An arginine stood out from a strand of the target, ferrous iron transport protein A, offering a positive charge beside a patch of valine, alanine and methionine. A nanobody was modelled against this surface and varied by one or two swaps at a time, each made on the best version so far, called the working design. Every structure here was predicted, and every verdict on binding was computed from those structures rather than measured.

Target sequence: MPVPDPAVPPSDPGPVGSPTTGSTEAPGPGPADRLRATAPGTRVVVRSRIVSGFTDTLGELRSCDGTVAVIDTRGGPAQVVVAHVVAMRIVPPPPPRRSQRVPPG

Starting nanobody: QVQLVESGGGLVQAGGSLRLSCAASGSIATTYDMGWYRQAPGKQRELVATIDIFYETDYADSVKGRFTISRDNAKNTVYLQMNSLKPEDTAVYYCRHVLLDGDYLEAYWGQGTQVTVSS

The two are predicted to dock like this:
């Protein structure tokens, strides 16, 4: 049975979904403060407020000067304005991958 | 190598309920996005529900209020609770996981599970 084409699904997310589920912030340090406290080299996903809604930045935190964080993403370094951050999570590193050569065949 | 295994499909009478599960197997990177899609015979595959890494959900209008998506990150599993089922919900349901593999996202699909709602 051929598998479905992974490039076909409607992967256009459109506008970021509305954060309509209850409280936007739990008690304790907010996501901006958590990001400021995150060590460089940590993988993170950060959701930021923008004019049209929200955007996510996913990658390895390179630096944070308290105002701007630089996150190394697949598309290159991205600058995140820390004051605009509305959510963040630390993402564990992927399991180690062996270096793989394409086998003959 | 990641494989998605769906379960929970079957035959149910209109008004009934089913719960679908879809687990990602193997040594697994973090799952960014999880979702359910469905395809009825002769129709295009359509989005049913998604849940992202911040637990924000989105639903097709046709299922709002009847279906609930949830996720268990420890098990790399997404669930779809389907209540008040209608014959028009009959379809093959596919799960989709978007995994963070290294520094990029990669989508995986399940084989599909049949849901049949009889009147």
């Amino acid at each position: 049975m051929p598998v479905p084409d992974p490039a076909v699904p409607p992967s256009d997310p459109g506008p970021v979904g509305s954060p309509t589920t209850g409280s936007t912030e739990a008690p304790g340090p907010g996501p901006a403060d958590r990001l400021r406290a995150t060590a460089p080299g940590t993988r993170v996903v950060v959701r930021s407020r923008i004019v049209s809604g929200f955007t996510d930045t996913l990658g390895e935190l390179r630096s944070c000067d308290g105002t701007v964080a630089v996150i190394d993403t697949r598309g290159g370094p991205a600058q995140v304005v820390v004051a605009h951050v509305v959510a963040m999570r630390i993402v564990p590193p992927p399991p180690p991958r062996r270096s793989q050569r394409v086998p003959p065949g | 190598q990641v494989q998605l295994v769906e379960s929970g499909g079957g035959l149910v009478q209109a008004g009934g309920s089913l719960r679908l599960s879809c687990a990602a197997s193997g040594s697994i990177a973090t799952t960014y996005d999880m979702g359910w899609y469905r395809q009825a015979p002769g129709k295009q595959r359509e989005l049913v529900a998604t849940i992202d890494i911040f637990y924000e959900t989105d639903y097709a209008d046709s299922v709002k209020g009847r279906f609930t998506i949830s996720r268990d990150n420890a098990k790399n599993t997404v669930y779809l609770q389907m209540n008040s089922l209608k014959p028009e919900d009959t379809a093959v349901y596919y799960c989709r996981h978007v995994l963070l593999d290294g520094d990029y996202l990669e989508a995986y699909w399940g084989q599909g599970t049949q849901v049949t709602v009889s009147s």

Numbering runs sequentially along each chain, without an antibody scheme. In the starting model, the binder's CDR2 loop met that arginine, target Arg47, and the adjoining patch. CDR1 reached target Asp56, while CDR3 lay against target Arg43, Leu58 and Arg74.

## Design 1: positions 54 and 104

The first design swapped phenylalanine 54 to leucine and tyrosine 104 to leucine. Binder Phe54 had nestled among target Val45, Arg47, Ala87, Met88 and Arg89, while Tyr104 had leaned on target Arg74. The variant was predicted to bind worse than the start. It could not be placed reliably on the target. Leucine may have been a poor substitute for a broad ring, but the pair did not reveal at which position.

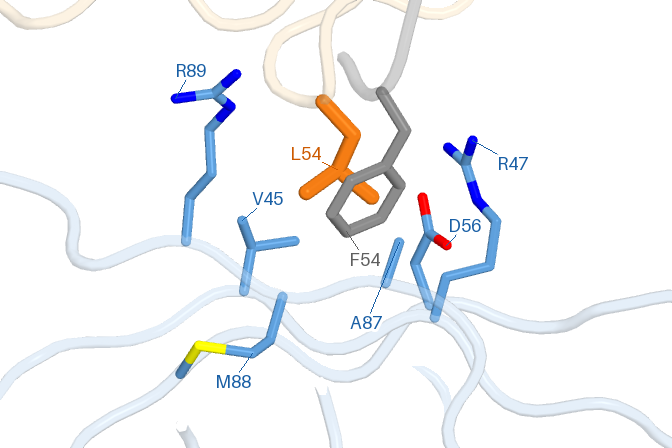
Phenylalanine 54 (gray, old) to leucine (orange, new), with target residues including Val45, Arg47 and Met88 in blue. The close-ups each come from a single predicted structure, whose polar contacts are dashed; a bond that most other predictions lack is treated as absent in the text.

## Design 2: position 28

Swapping isoleucine 28 to leucine altered a CDR1 residue that only grazed target Pro95. Engagement with the target was expected to be preserved. Leu28 rested more fully on that proline in a shifted pose, apparently to little effect, and the swap was not kept.

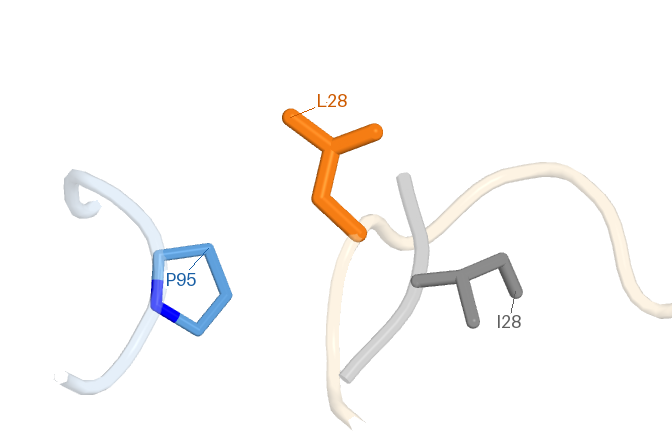
Isoleucine 28 to leucine, beside target Pro95.

## Design 3: positions 32 and 52

This design combined tyrosine 32 to aspartate with aspartate 52 to serine. Binder Tyr32 had hydrogen-bonded to target Asp56 and touched target Leu58, and Asp52 had formed a salt bridge with target Arg47. In predicted binding, the pair was a large step backward. No dependable pose emerged. The new aspartate may have repelled target Asp56, and serine had no charge to offer the arginine, so either swap could have been responsible.

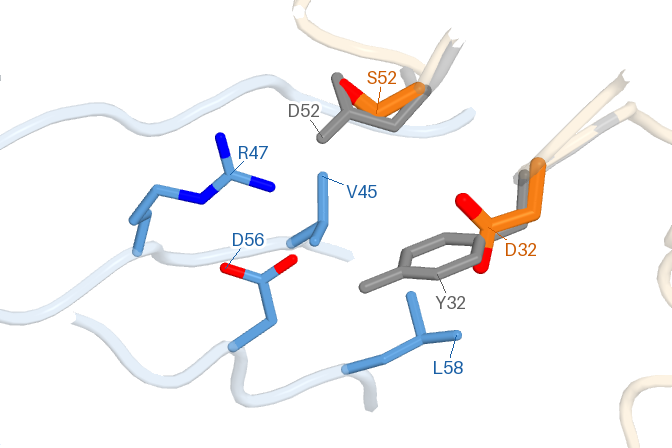
Tyrosine 32 to aspartate and aspartate 52 to serine, overlaid on the earlier pose near target Arg47, Asp56 and Leu58.

## Design 4: position 32

Tyrosine 32 to alanine trimmed the side chain facing target Asp56 and Leu58 to a methyl group. The calculation suggested that this weakened binding. The binder's placement became uncertain, plausibly because alanine could not supply tyrosine's hydrogen bond.

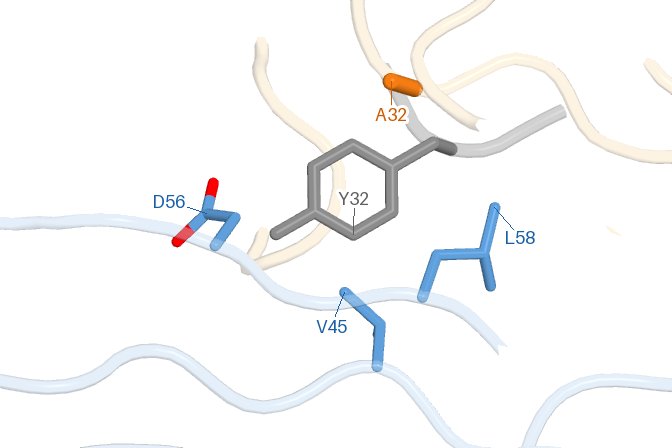
Tyrosine 32 to alanine, with target Val45, Asp56 and Leu58.

## Design 5: positions 54 and 102

Phenylalanine 54 to tyrosine came together with glycine 102 to glutamate. The ring had occupied the patch around target Val45, and the glycine had made a backbone hydrogen bond with target Arg43. This variant was modelled as binding far worse. With no trustworthy pose, the cause stayed open: a buried hydroxyl may have been costly, or glutamate may have disturbed the CDR3 loop. The starting nanobody remained the working design.

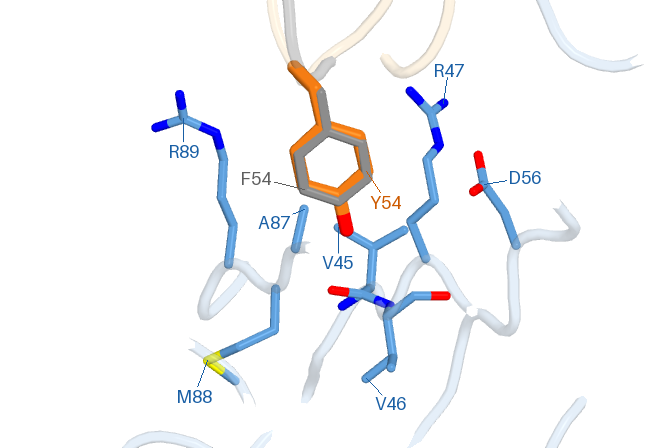
Phenylalanine 54 to tyrosine, overlaid on the earlier pose among target Val45, Arg47, Ala87 and Met88.

## Design 6: positions 53 and 58

Here the swaps were isoleucine 53 to methionine and aspartate 58 to lysine. Binder Ile53 had touched target Val45 and made a backbone hydrogen bond with target Arg89, whereas Asp58 had no lasting partner. Predicted engagement was enhanced, and this became the working design.

The pose shifted, and Met53 kept both interactions while also lying against target Arg89. Binder Lys58 still made no steady contact. Flexible methionine may have suited the arginine's hydrocarbon stem, or the charge reversal may have acted indirectly, so neither swap could take sole credit.

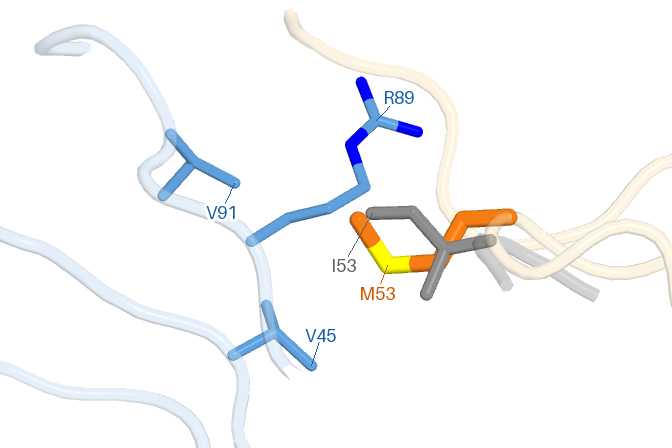
Isoleucine 53 to methionine, with target Val45, Arg89 and Val91.

## Design 7: position 103

Aspartate 103 to leucine replaced a CDR3 acid that rested against target Arg74. In computed binding this was an improvement, and it was carried forward. As the pose adjusted, Leu103 touched target Gly59 as well as Arg74. An acid next to an arginine looks attractive, but this one had shown no salt bridge. A nonpolar side chain probably fitted the spot without the cost of stripping water from a charge.

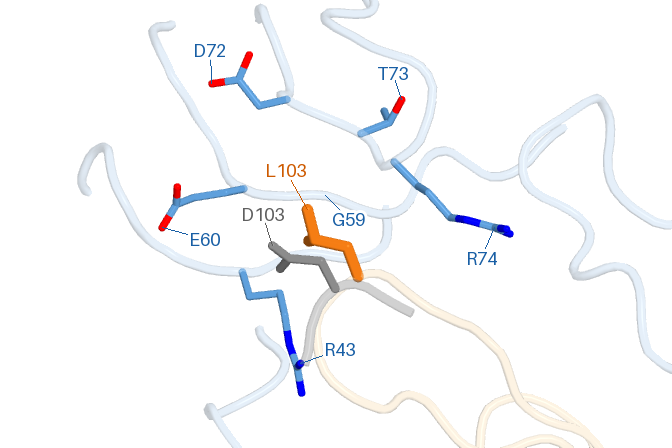
Aspartate 103 to leucine, near target Arg43, Gly59, Thr73 and Arg74.

## Design 8: position 32

Tyrosine 32 to leucine changed a residue that now both pressed against target Asp56 and hydrogen-bonded to it. The prediction was that binding weakened greatly. No convincing pose was found. Nonpolar bulk seemed unable to replace a hydrogen-bond donor beside a carboxylate.

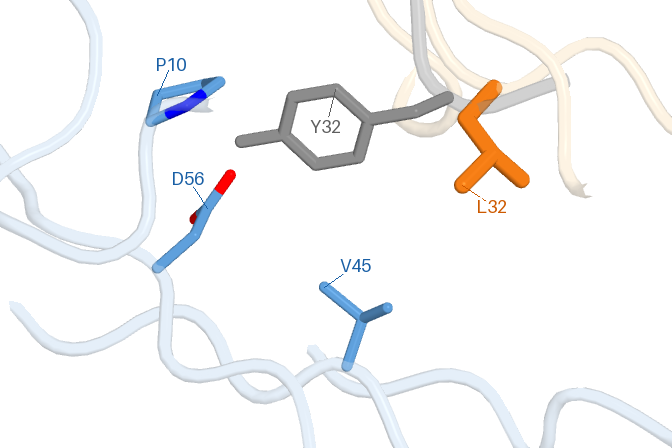
Tyrosine 32 to leucine, overlaid on the earlier pose with target Pro10, Val45 and Asp56.

## Design 9: position 56

The next swap was glutamate 56 to leucine, at a CDR2 position that had brushed target Gly22 and Arg47. The variant was predicted to bind about as well, and was set aside. The binder shifted, and Leu56 met target Val16 and Gly17, probably trading one marginal set of contacts for another.

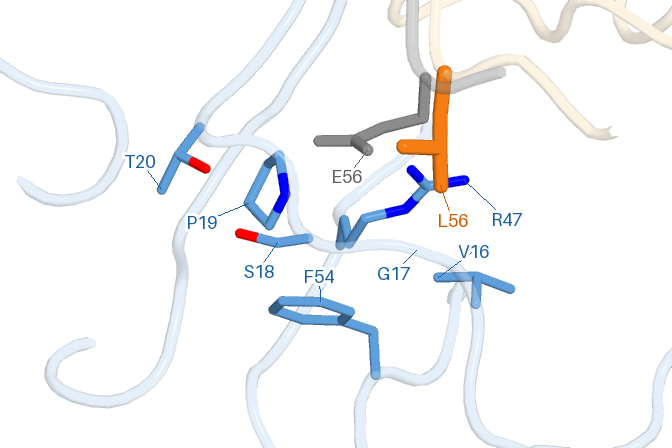
Glutamate 56 to leucine, with target Val16, Gly17 and Arg47.

## Design 10: position 32

Tyrosine 32 to phenylalanine removed the hydroxyl from the ring that met target Asp56. Engagement was expected to be severely impaired. Once again the binder had no well-defined placement. Because the ring was retained, this was the clearest sign that the hydroxyl, presumably through its hydrogen bond, was what mattered.

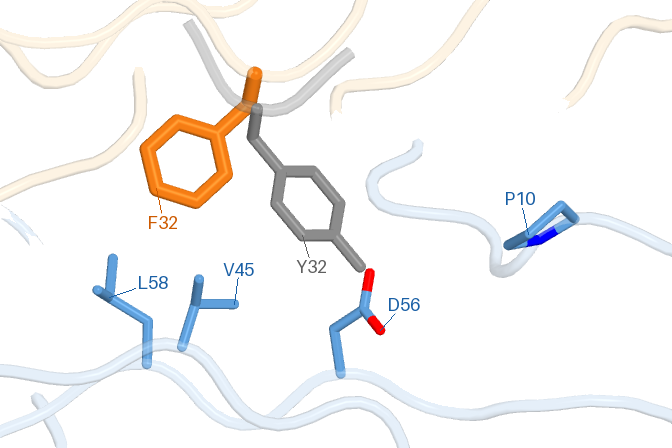
Tyrosine 32 to phenylalanine, near target Val45, Asp56 and Leu58.

## Design 11: position 55

Tyrosine 55 to leucine replaced a CDR2 ring in light contact with target Arg89. For modelled binding it was neither a gain nor a loss, and the working design stood. Leu55 had no steady partner in the shifted pose, suggesting that the tyrosine had contributed little.

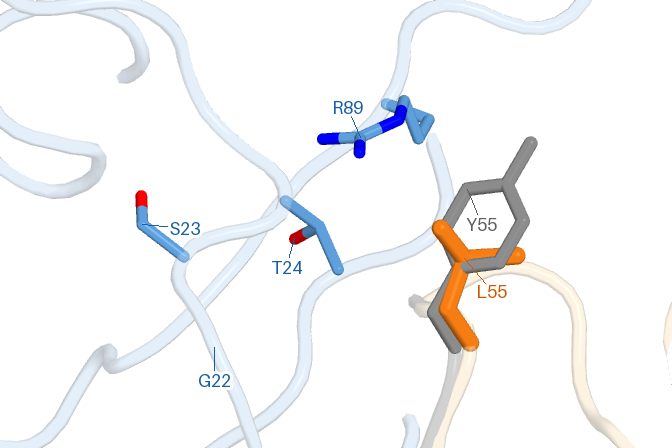
Tyrosine 55 to leucine, with target Gly22, Ser23, Thr24 and Arg89.

## Design 12: position 107

Alanine 107 to proline altered a CDR3 residue with no persistent target contact. Binding was computed to be essentially unchanged, so alanine stayed. The pose moved, Pro107 reached target Pro6, and binder Gly102 lost its backbone hydrogen bond to target Arg43. These changes may have cancelled, or both may have been minor.

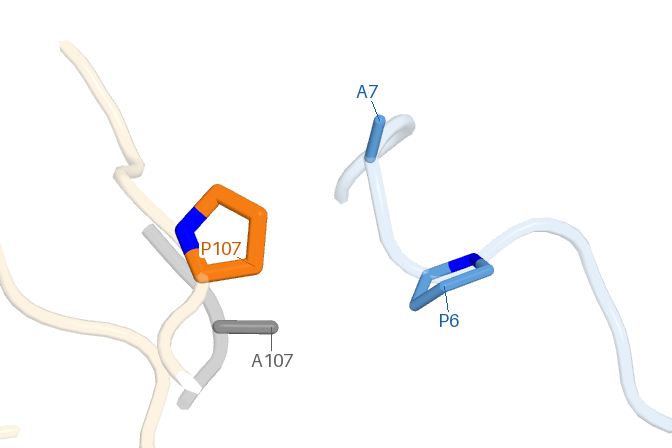
Alanine 107 to proline, beside target Pro6 and Ala7.

## Design 13: positions 57 and 104

This design paired threonine 57 to isoleucine with tyrosine 104 to methionine. Binder Thr57 had lacked a regular partner, while Tyr104 had lain on target Arg74. The variant was expected to bind about as well, and neither swap was kept. In the shifted pose Ile57 remained unengaged, Met104 took over the arginine contact, and the bond from binder Gly102 to target Arg43 again disappeared. A ring at position 104 therefore seemed dispensable, at least in this pairing.

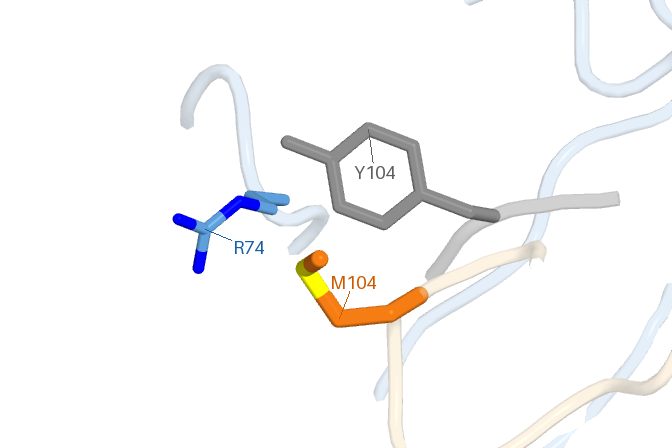
Tyrosine 104 to methionine, beside target Arg74.

## Design 14: position 54

Phenylalanine 54 to leucine was now made alone, at the ring surrounded by target Val45, Arg47, Ala87, Met88 and Arg89. Predicted engagement was sharply impaired. No reliable pose remained. Leucine is also hydrophobic, so the patch probably required phenylalanine's size and flat shape. This swap could have sufficed to explain design 1.

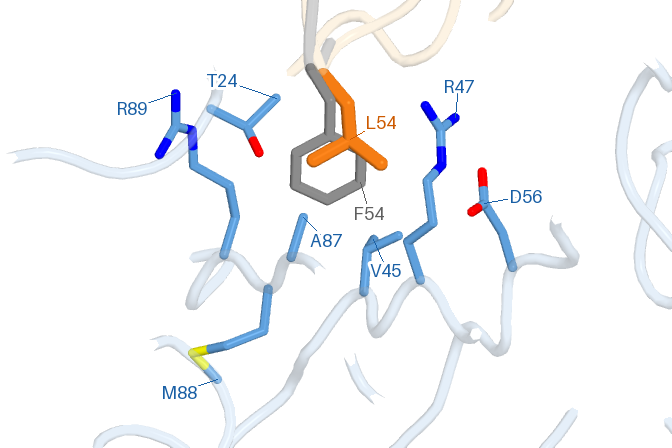
Phenylalanine 54 to leucine, overlaid on the earlier pose among target Val45, Arg47, Ala87, Met88 and Arg89.

## Design 15: positions 53 and 104

Methionine 53 to tyrosine was combined with tyrosine 104 to glutamine. Binder Met53 had touched target Val45 and Arg89, and Tyr104 had touched target Arg74. In computed binding, this fell far behind the working design.

Both new residues kept those partners, and Tyr53 made a backbone hydrogen bond with target Arg89, so the local contacts did not explain the loss. The pose shifted, however, and binder Tyr32 now leaned on target Val45 instead of Asp56. That disturbance may have mattered, though it could not be assigned to either swap.

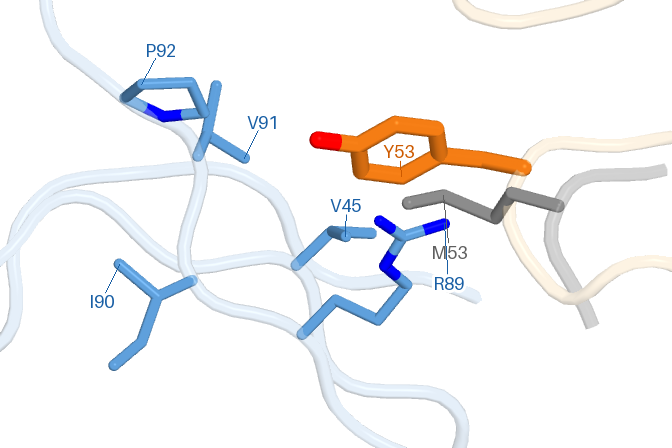
Methionine 53 to tyrosine, with target Val45, Arg89 and Val91.

## Design 16: position 100

Leucine 100 to isoleucine moved the branch point of a CDR3 side chain resting on target Leu58. The prediction was stronger binding, and the swap joined the working design. In the adjusted pose, Ile100 touched both target Leu58 and Val91, while binder Leu103 gained contact with target Arg43. Since the two isomers are equal in size, a better fit of shape was the likely reason.

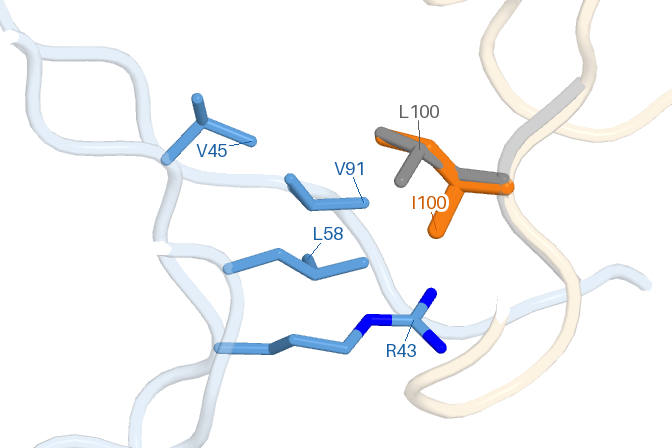
Leucine 100 to isoleucine, with target Arg43, Val45, Leu58 and Val91.

## Design 17: position 53

Methionine 53 to isoleucine restored the original residue against target Val45 and Arg89. This variant was modelled as binding about equally well, and methionine was retained. Isoleucine held the same partners despite a shift in pose. The gain in design 6 may thus have involved binder Lys58, or methionine's advantage may have faded after later swaps.

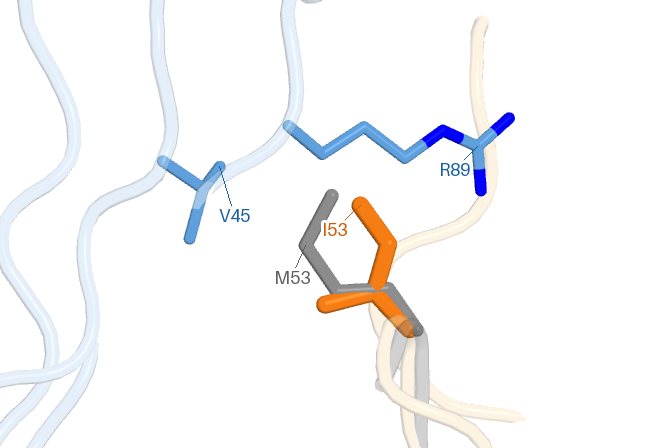
Methionine 53 to isoleucine, with the old binder overlaid on the new pose beside target Val45 and Arg89.

## Design 18: positions 28 and 52

Isoleucine 28 to valine accompanied aspartate 52 to arginine. Binder Ile28 had skimmed target Pro95, and Asp52 had held the salt bridge to target Arg47. Engagement was predicted to be greatly impaired.

Val28 still skimmed the proline, but Arg52 touched target Val16 and brought its positive charge close to target Arg47. In the rearranged pose, binder Glu56 paired with that target arginine and binder Tyr32 met target Pro13, evidently without making up the loss. Repulsion was the likeliest cause, although the charge reversal was never tested alone.

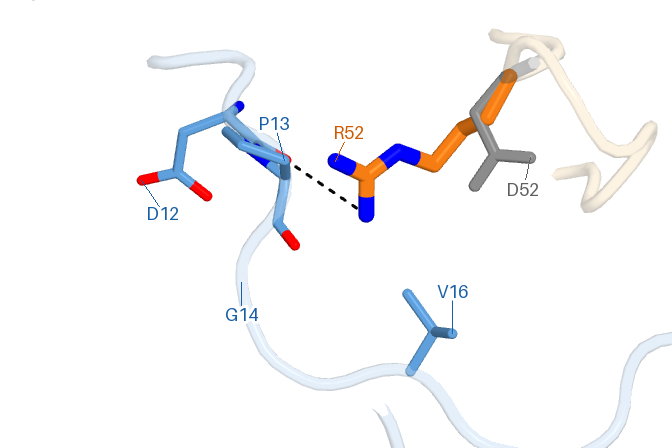
Aspartate 52 to arginine, with the old binder overlaid on the new pose near target Asp12, Pro13, Gly14 and Val16.

## The design and its site

The best design overall was design 16, which had a confidently modelled interface and was predicted to bind far better than the start. It carried isoleucine 53 to methionine, aspartate 58 to lysine, leucine 100 to isoleucine and aspartate 103 to leucine.

Final nanobody: QVQLVESGGGLVQAGGSLRLSCAASGSIATTYDMGWYRQAPGKQRELVATIDMFYETKYADSVKGRFTISRDNAKNTVYLQMNSLKPEDTAVYYCRHVLIDGLYLEAYWGQGTQVTVSS

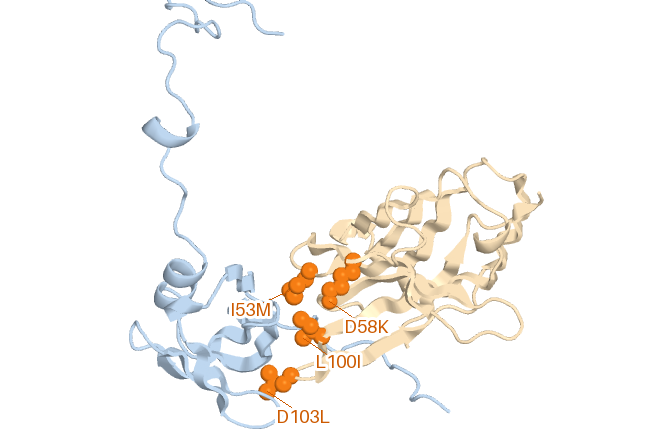
The final complex, with the target in pale blue, the binder in pale orange and side chains that differ from the start as orange spheres.

The predictions favored a binder with tyrosine at position 32, offering its hydroxyl to target Asp56, and phenylalanine at 54, filling the patch around target Val45 and Met88. They also supported an aspartate at 52 opposite target Arg47, though only through paired swaps. Around this core they favored well-fitted nonpolar side chains: isoleucine at 100 against target Leu58 and Val91, leucine at 103 among target Arg43, Gly59, Thr73 and Arg74, and methionine or isoleucine at 53. Tyrosine or methionine at 104 appeared adequate against target Arg74.

Single swaps at binder positions 28, 55, 56 and 107 made little predicted difference, even when they added contacts. The changes to avoid, by these predictions, were removing the hydroxyl at 32, giving up the ring at 54 and, probably, placing a positive charge at 52 beside target Arg47.